# Tuning a minibinder against a PadR-family regulator

The target is a PadR N-terminal domain-containing transcription regulator from Cytobacillus; the sequence shown may be one domain of the protein.

Target sequence: MIRIYILGMLAHSVDYPYNIRKKLMNAQPFIKISEGKFYYDFEALHKKNWIEPVQKLQEGSRPEKTLYRITNEGRGHLVEELYLCFQKYTEVADLYIAIHFLNYINKEEAASILKQTIQKEKEKWDTLKTKKEEKEKYNTVSDSSQLIASHAFDKAEFNIKWLERVLEFIK

Starting binder, 63 residues: MTAREKYEAELRRLKAIYEAELERLANDPNADDDDRYDALKIYKKALQEAYLDAILDPDFEKQ

Backbone model:
Amino acid sequence: MIRIYILGMLAHSVDYPYNIRKKLMNAQPFIKISEGKFYYDFEALHKKNWIEPVQKLQEGSRPEKTLYRITNEGRGHLVEELYLCFQKYTEVADLYIAIHFLNYINKEEAASILKQTIQKEKEKWDTLKTKKEEKEKYNTVSDSSQLIASHAFDKAEFNIKWLERVLEFIK
Amino acid sequence: MTAREKYEAELRRLKAIYEAELERLANDPNADDDDRYDALKIYKKALQEAYLDAILDPDFEKQ
């Protein structure tokens, strides 16, 4: 997600790599990011021509500062990746980056994709719920399996509830 | 097919899907470790759901 964050920040304004890293660390302290990984990903975006240098500043003997901007190709990639966040759902926290940069995509299209994701999750868990209820009727599932299933269903209900709250936010 | 055989067949199906995705990413010059990690998360989620489906079958743990 580092690459999507860099692209989204540079879509907003030109900036230095150090400042983007600092903003990422301050805004999302639960994301652990090595300095090496951040700068590797930043350089990878430049090599792909998704970002480009705008200006280099050299002030005396201090290290050179390079201001970067997103390219048109980079904007296209950013938009594609943001829509994919809603389609490739695994957990609600994976949507935070797309929520953060929602203004760079079409909200109606994002909502349409998210509705489809919610529907897929509901259908999946309804199927599993039917199986659970039928097997509970016969009281043949172990206590351990019942505990595991209970946690899984509570987690799914919570996650679907929050996907619906994200959808409400987008609409 | 027994409950265990059904589960084992599903695990093979999910592994094949995951391995195909890794092959696609290996041939994509734009793919990186984040893409591979996302593919792994999708695969692990599917494995957990398959396990849940299996343990809800009372014949799964019978000998």
């Amino acid at each position: 997600m580092i690459r999507i964050y860099i692209l989204g920040m540079l879509a907003h304004s030109v900036d230095y790599p150090y400042n983007i890293r600092k903003k990422l660390m301050n805004a999302q302290p639960f994301i652990k990011i090595s300095e090496g990984k951040f700068y590797y990903d930043f350089e990878a975006l430049h090599k792909k021509n998704w970002i480009e240098p705008v200006q280099k500043l050299q002030e005396g003997s201090r290290p050179e500062k390079t201001l970067y901007r997103i390219t048109n190709e980079g904007r296209g990639h950013l938009v594609e990746e943001l829509y994919l966040c809603f389609q490739k759902y695994t957990e609600v926290a994976d949507l935070y980056i797309a929520i953060h940069f929602l203004n760079y995509i079409n909200k109606e299209e994002a909502a349409s994709i998210l509705k489809q994701t919610i529907q897929k999750e509901k259908e999946k868990w309804d199927t599993l719920k039917t199986k659970k209820e039928e097997k509970e009727k016969y009281n043949t599932v172990s206590d351990s399996s019942q505990l595991i299933a209970s946690h899984a269903f509570d987690k799914a209900e919570f996650n679907i509830k929050w996907l619906e709250r994200v959808l409400e936010f987008i609409k | 097919m027994t409950a265990r055989e059904k589960y084992e067949a599903e695990l093979r199906r999910l592994k094949a899907i995951y391995e195909a995705e890794l092959e696609r990413l290996a041939n994509d010059p734009n793919a990186d470790d984040d893409d591979r990690y996302d593919a792994l998360k999708i695969y692990k989620k599917a494995l957990q759901e398959a396990y849940l489906d299996a343990i809800l079958d009372p014949d799964f743990e019978k000998q």

The site is mostly helical. It stretches from target M1, R3 and W50, past E81, the K88–E91 loop and D94, to helices bearing W125, L128, A149 and F153.

Every effect described here rests on a model's assessment of a predicted interface, so neither structures nor outcomes are measured. Each step is compared with the parent sequence, the best design up to that point.

## The middle and end of helix 2

Binder D38, in helix 2, has no stable contact with the target. What does D38Q do?

Predicted affinity is essentially unchanged, so the parent sequence stays. Q38 hydrogen-bonds to the backbone of target K88, and binder K41 gains a salt bridge with target E91, but these additions bring no clear benefit.

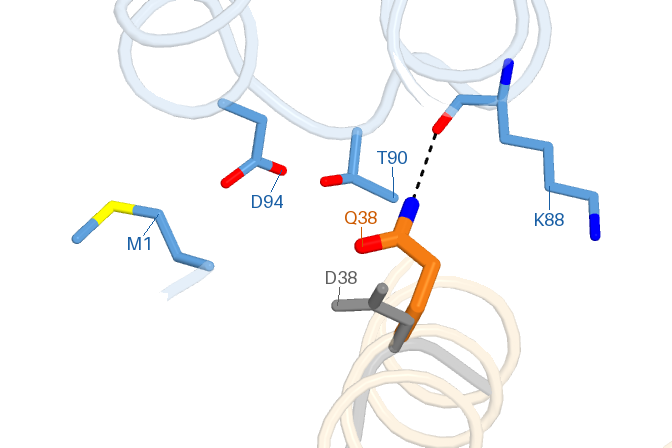
D38Q, with the old side chain in gray, the new one in orange, and target M1, K88, T90 and D94 in blue. Dashes in these pictures mark polar contacts in a single prediction; the text goes by what most predictions agree on, which may be fewer bonds.

How does D38S, a smaller replacement for the same unengaged aspartate, compare?

It is predicted to bind about as tightly as the parent sequence and is not kept. S38 finds no lasting partner either. Removing this negative charge apparently achieves little by itself.

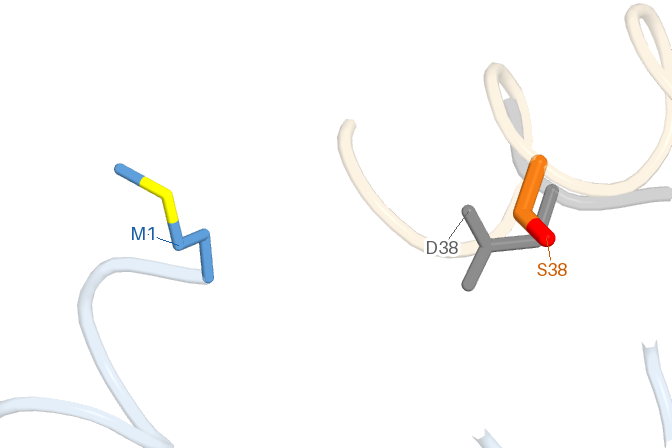
D38S, shown with target M1.

Near the end of helix 2, binder D53 rests against target L128 and K131, forming a salt bridge with the lysine. In the following loop, binder D57 grazes target K135. What follows from D53I+D57I?

The pair is expected to reduce affinity and is dropped. The model cannot place this binder reliably, so its contacts are unknown. Losing the polar link to target K131 is a plausible cause, although the two mutations are not separated.

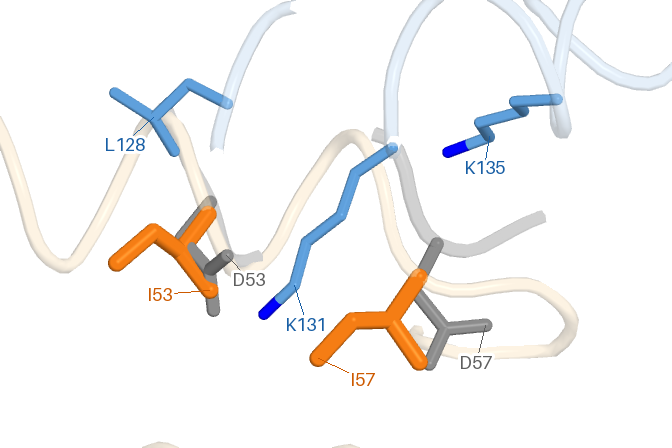
D53I+D57I, with target L128, K131 and K135.

Binder L56, at the end of helix 2, lies against target K132 and makes a backbone hydrogen bond to K135. What is the effect of L56R?

The variant is predicted to bind far more weakly and is set aside. No dependable binding arrangement emerges, but a long, charged side chain may be ill-suited to a position where leucine supplies nonpolar packing.

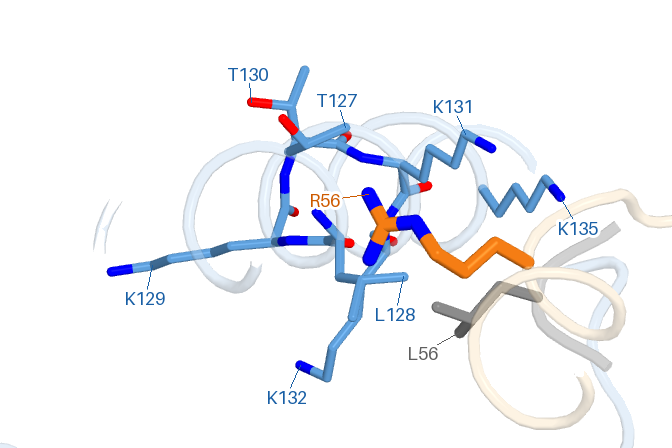
L56R laid onto the parent's pose, with target L128, K131, K132 and K135.

## The loop before helix 2 and the start of helix 3

Binder loop residue D32 forms a salt bridge with target R3, while binder P58, in helix 3, contacts target K135 and T140. How does D32E+P58E fare?

Predicted affinity holds level, and the parent sequence remains. E32 keeps the salt bridge and also reaches target W50, while E58 retains T140 but not K135. The longer acid seems to do much the same job as aspartate.

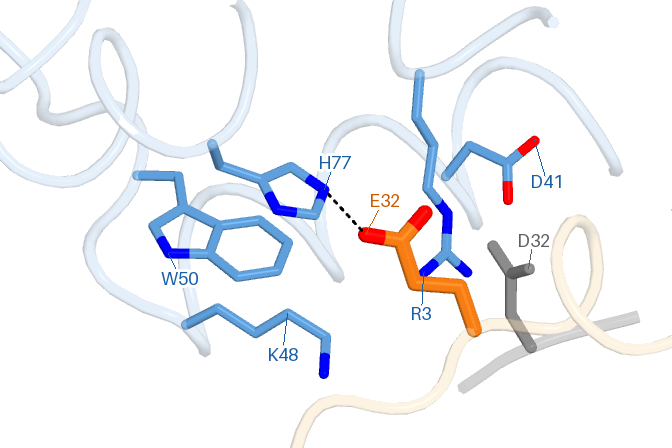
D32E, with target R3, K48 and W50.

In the same loop, binder N30 leans on target W50. What happens with N30E?

It is a comparable predicted binder and is not adopted. E30 gives up W50 and makes a backbone hydrogen bond to target K48, while binder D34 loses its hydrogen bond to the backbone of target M1. This edge of the interface appears to tolerate some rearrangement.

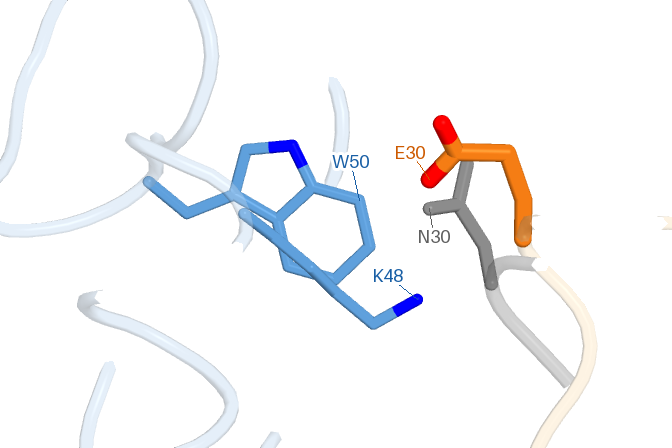
N30E, with target K48 and W50.

## The early turns of helix 2

Binder D35 sits near the like-charged target E81, and binder D38 has no regular partner. What does D35H+D38M do?

The variant is predicted to bind far more tightly and becomes the parent sequence. H35 touches and hydrogen-bonds to target E81, and M38 packs against target D94. Binder E21 and K41 gain salt bridges with target K88 and E91, respectively, and binder I42 now meets K88. Trading repulsion for a hydrogen bond while adding packing probably suits this acidic region, though this step cannot divide the credit.

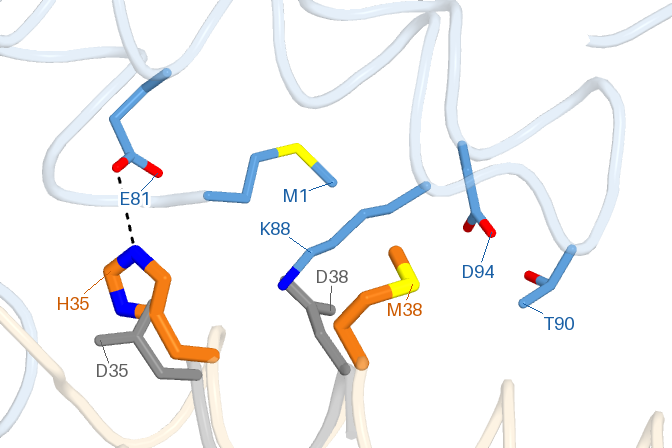
D35H+D38M, with target E81, K88, T90 and D94.

## Around the rim

Binder K6, in helix 1, makes no sustained target contact. Binder D53 touches target L128 and holds K131 through a salt bridge and a backbone hydrogen bond. What comes of K6R+D53S?

Little change in affinity is expected, and neither mutation is kept. R6 stays unengaged, while S53 hydrogen-bonds to target K131. A neutral polar group can apparently stand in for the charge.

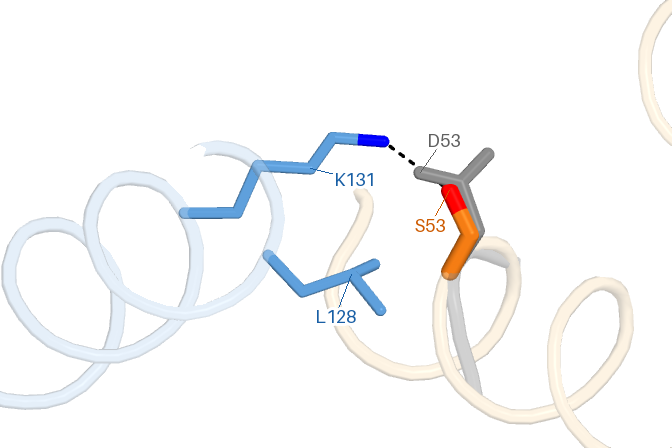
D53S, with target L128 and K131.

Binder D32 both packs against target R3 and pairs with its charge. How does D32Y compare?

Predicted affinity is similar, so aspartate stays. Y32 still lies against R3, without the salt bridge. Aromatic rings can interact favorably with arginine, which may offset the loss.

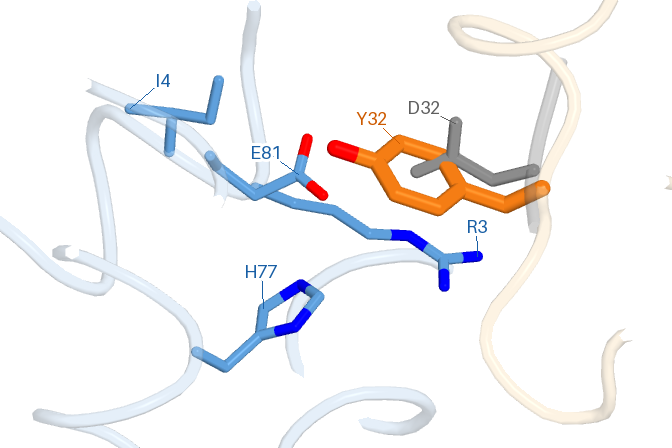
D32Y, with target R3, I4, H77 and E81.

Binder E61, in helix 3, has no consistent partner in this parent. What does shortening it with E61D do?

The variant is predicted to bind about equally well and is not retained. D61 only brushes target K135, S142 and S145, probably too lightly to matter.

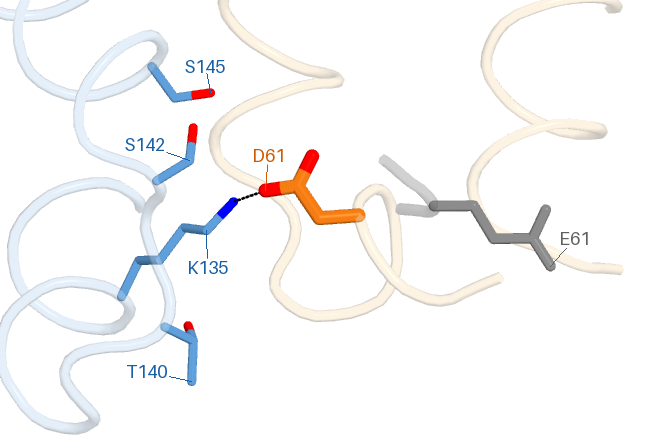
E61D, with target K135, T140, S142 and S145.

## Along helix 2

Binder E49 lies against target K124 and forms a salt bridge with it, close to the like-charged target E121. What is the result of E49D?

Predicted affinity is lower, so glutamate stays. D49 preserves the K124 contacts, but binder K41 and K45 lose their packing against target T90 and Y89, respectively. Holding the salt bridge with a shorter side chain may shift the helix away from that loop.

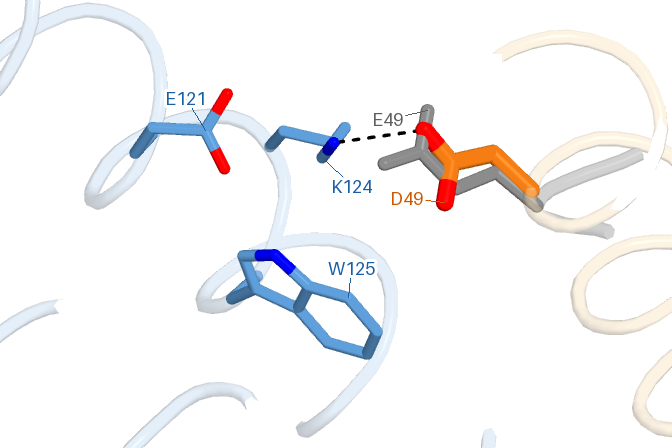
E49D, with target E121, K124 and W125.

Binder L52 nestles among target W125, A149 and A152, while binder K62, in helix 3, has no settled contact. How does L52D+K62H fare?

It is a far poorer predicted binder and is discarded. Its placement is too uncertain to reveal contacts. The cost of burying an acid in a hydrophobic patch is the likeliest explanation, although a contribution from K62H cannot be excluded.

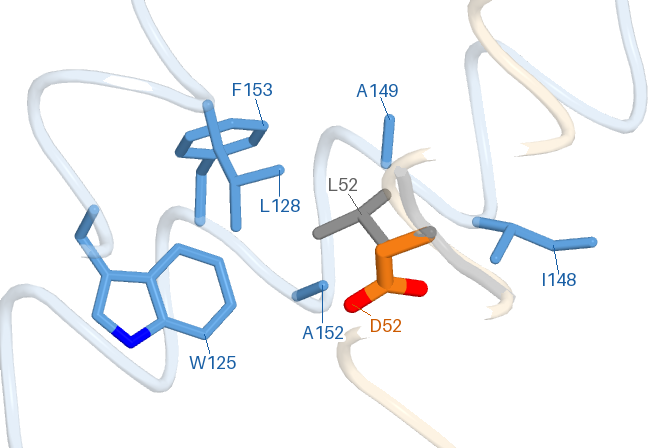
L52D laid onto the parent's pose, with target W125, A149, A152 and F153.

Binder N30 touches target W50. Binder K45 lies along target Y89 and T90 and forms a salt bridge with E121, near the like-charged K124. What does N30S+K45L do?

The variant is predicted to bind more weakly, leaving the parent sequence in place. S30 still touches W50, but L45 keeps only T90. The lost salt bridge and Y89 packing point toward K45L as the cause, without isolating it.

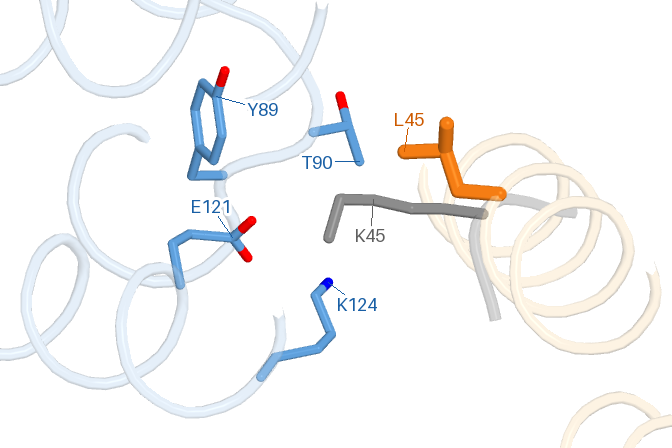
K45L, with target Y89, T90, E121 and K124.

Binder Y51 skims target I148, and binder L56 now sits against target K131, K132 and F153. What happens with Y51V+L56S?

These mutations are expected to reduce affinity greatly and are not kept. V51 has no stable contact, and S56 retains only K131. Binder D33 also loses a salt bridge with target K37, and binder K45 leaves target Y89. The smaller side chains probably cover too little nonpolar surface, though their shares are unknown.

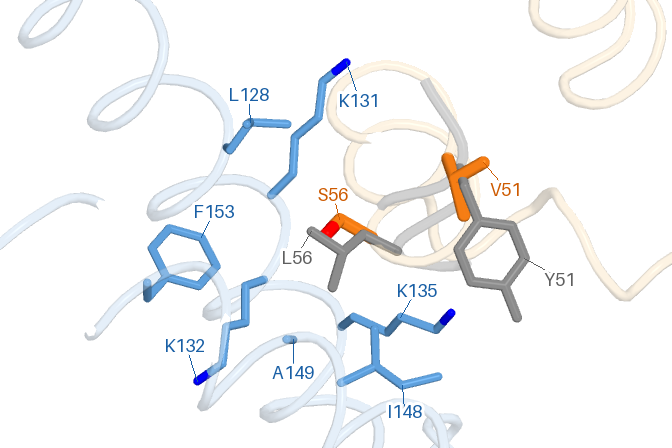
Y51V+L56S, with target K131, K132, I148 and F153.

Binder M38 contacts target D94, and binder L56 contacts target K131, K132 and F153. How does M38D+L56D compare?

Predicted affinity is far lower, and the parent sequence stands. The model offers no trustworthy complex. D38 could be repelled by target D94, and D56 would put a charge near F153, which the neighboring lysines may not compensate for. Either or both could be responsible.

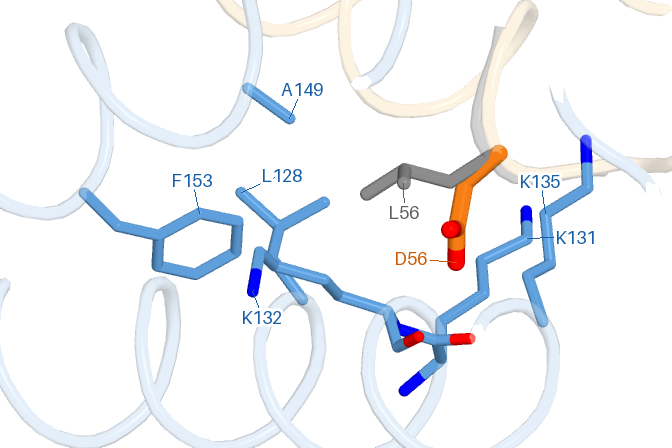
L56D laid onto the parent's pose, with target L128, K131, K132 and F153.

With binder M38 against target D94 and binder E49 paired with target K124, what does M38Q+E49D do?

The variant is predicted to bind far more weakly and is dropped. Q38 hydrogen-bonds to the backbone of target K88 and D49 keeps its salt bridge, but binder K45 and L56 lose target Y89 and F153, respectively. The predicted loss exceeds that of E49D alone, suggesting that methionine's packing is worth more here than glutamine's hydrogen bond.

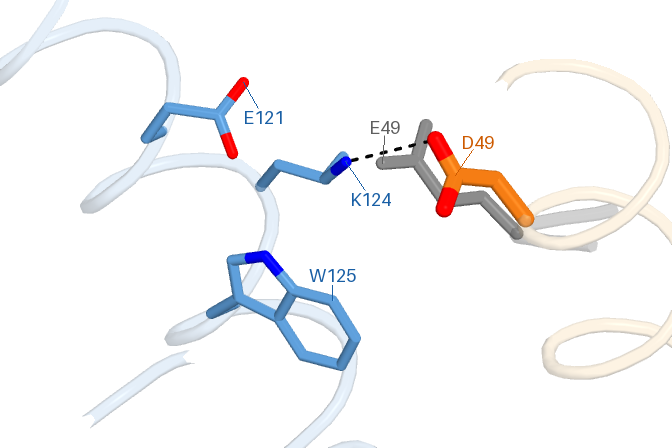
E49D, with target E121, K124 and W125.

Binder L52 occupies the patch formed by target W125, A149 and A152. What is the effect of L52V?

It is expected to enhance affinity, and this variant becomes the parent sequence. V52 itself touches only A152, but binder E49 gains packing with target W125, binder L56 with target Y138, and binder P58 with target K137. A smaller side chain that remains hydrophobic may let its neighbors settle closer.

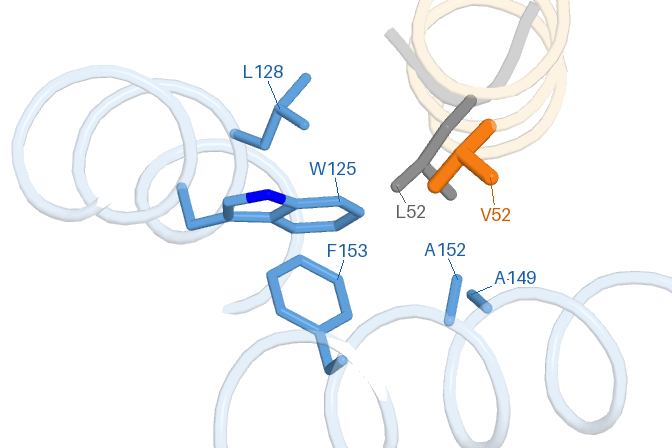
L52V, with target W125, A149, A152 and F153.

Binder L40 has no persistent target contact, while binder D53 touches target L128 and forms a salt bridge with K131. What follows from L40Y+D53N?

Predicted affinity stays about the same, so neither mutation is carried forward. Y40 remains unengaged, and N53 keeps L128 while hydrogen-bonding to K131. As with serine, a polar contact seems sufficient.

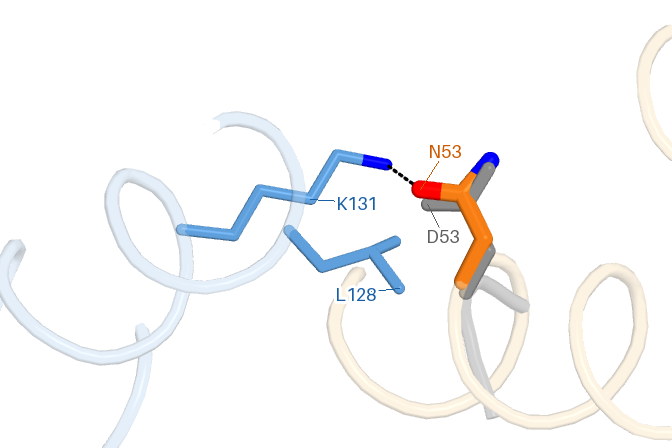
D53N, with target L128 and K131.

Binder M38 rests on target D94, and binder K41 forms salt bridges with target E91 and D94. How does M38Y+K41Y fare?

It is a much poorer predicted binder and is not kept. The model finds no reliable way to seat it. Two bulky rings may crowd the region, and K41Y removes a charge that complements the target's acids, but the effects cannot be separated.

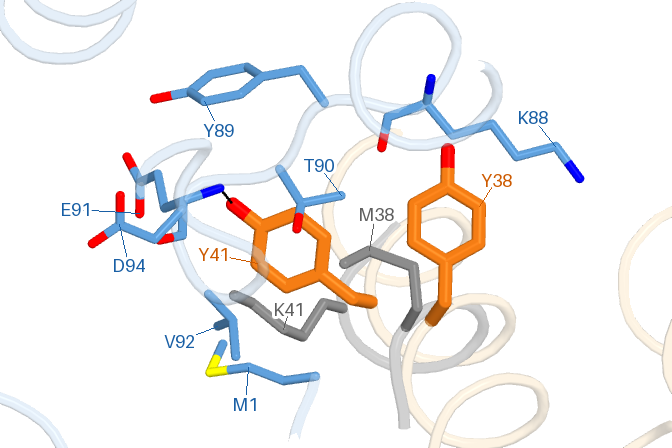
M38Y+K41Y, with target K88, T90, E91 and D94.

## The whole interface

The best design overall carries D35H+D38M+L52V and is predicted to bind far more tightly than the starting binder.

Final sequence: MTAREKYEAELRRLKAIYEAELERLANDPNADDDHRYMALKIYKKALQEAYVDAILDPDFEKQ

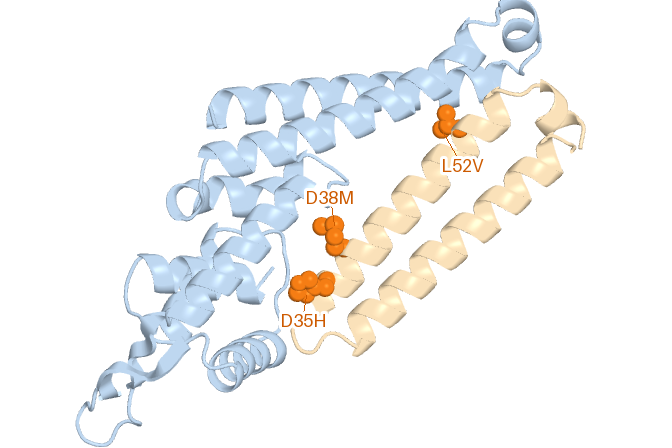
The final complex, with the target in pale blue, the binder in pale orange, and the side chains changed by D35H+D38M+L52V as orange spheres.

## What this target wants

The predictions favor an interface carried mainly by binder helix 2. Opposite the target's acidic E81, E91 and D94, they favor hydrogen-bonding H35 together with flexible, nonpolar M38 and positively charged K41. Further along, they favor long, charged side chains: binder K45 for target E121, and binder E49 for target K124.

Toward the helix's end, the preference is for a compact hydrophobic residue at binder position 52, with valine ahead of leucine, and for leucine at 56 against target L128, Y138 and F153. Binder position 53 appears to need only a polar partner for target K131, while positions 32 and 61 tolerate the replacements tried.

The predictions argue against a charge at binder position 56 and a shortened acid at 49. With less certainty, because the evidence comes from paired mutations, they also disfavor acids at 35, 38 and 52, serine at 56, nonpolar replacements at 45 and 53, and tyrosines at 38 and 41.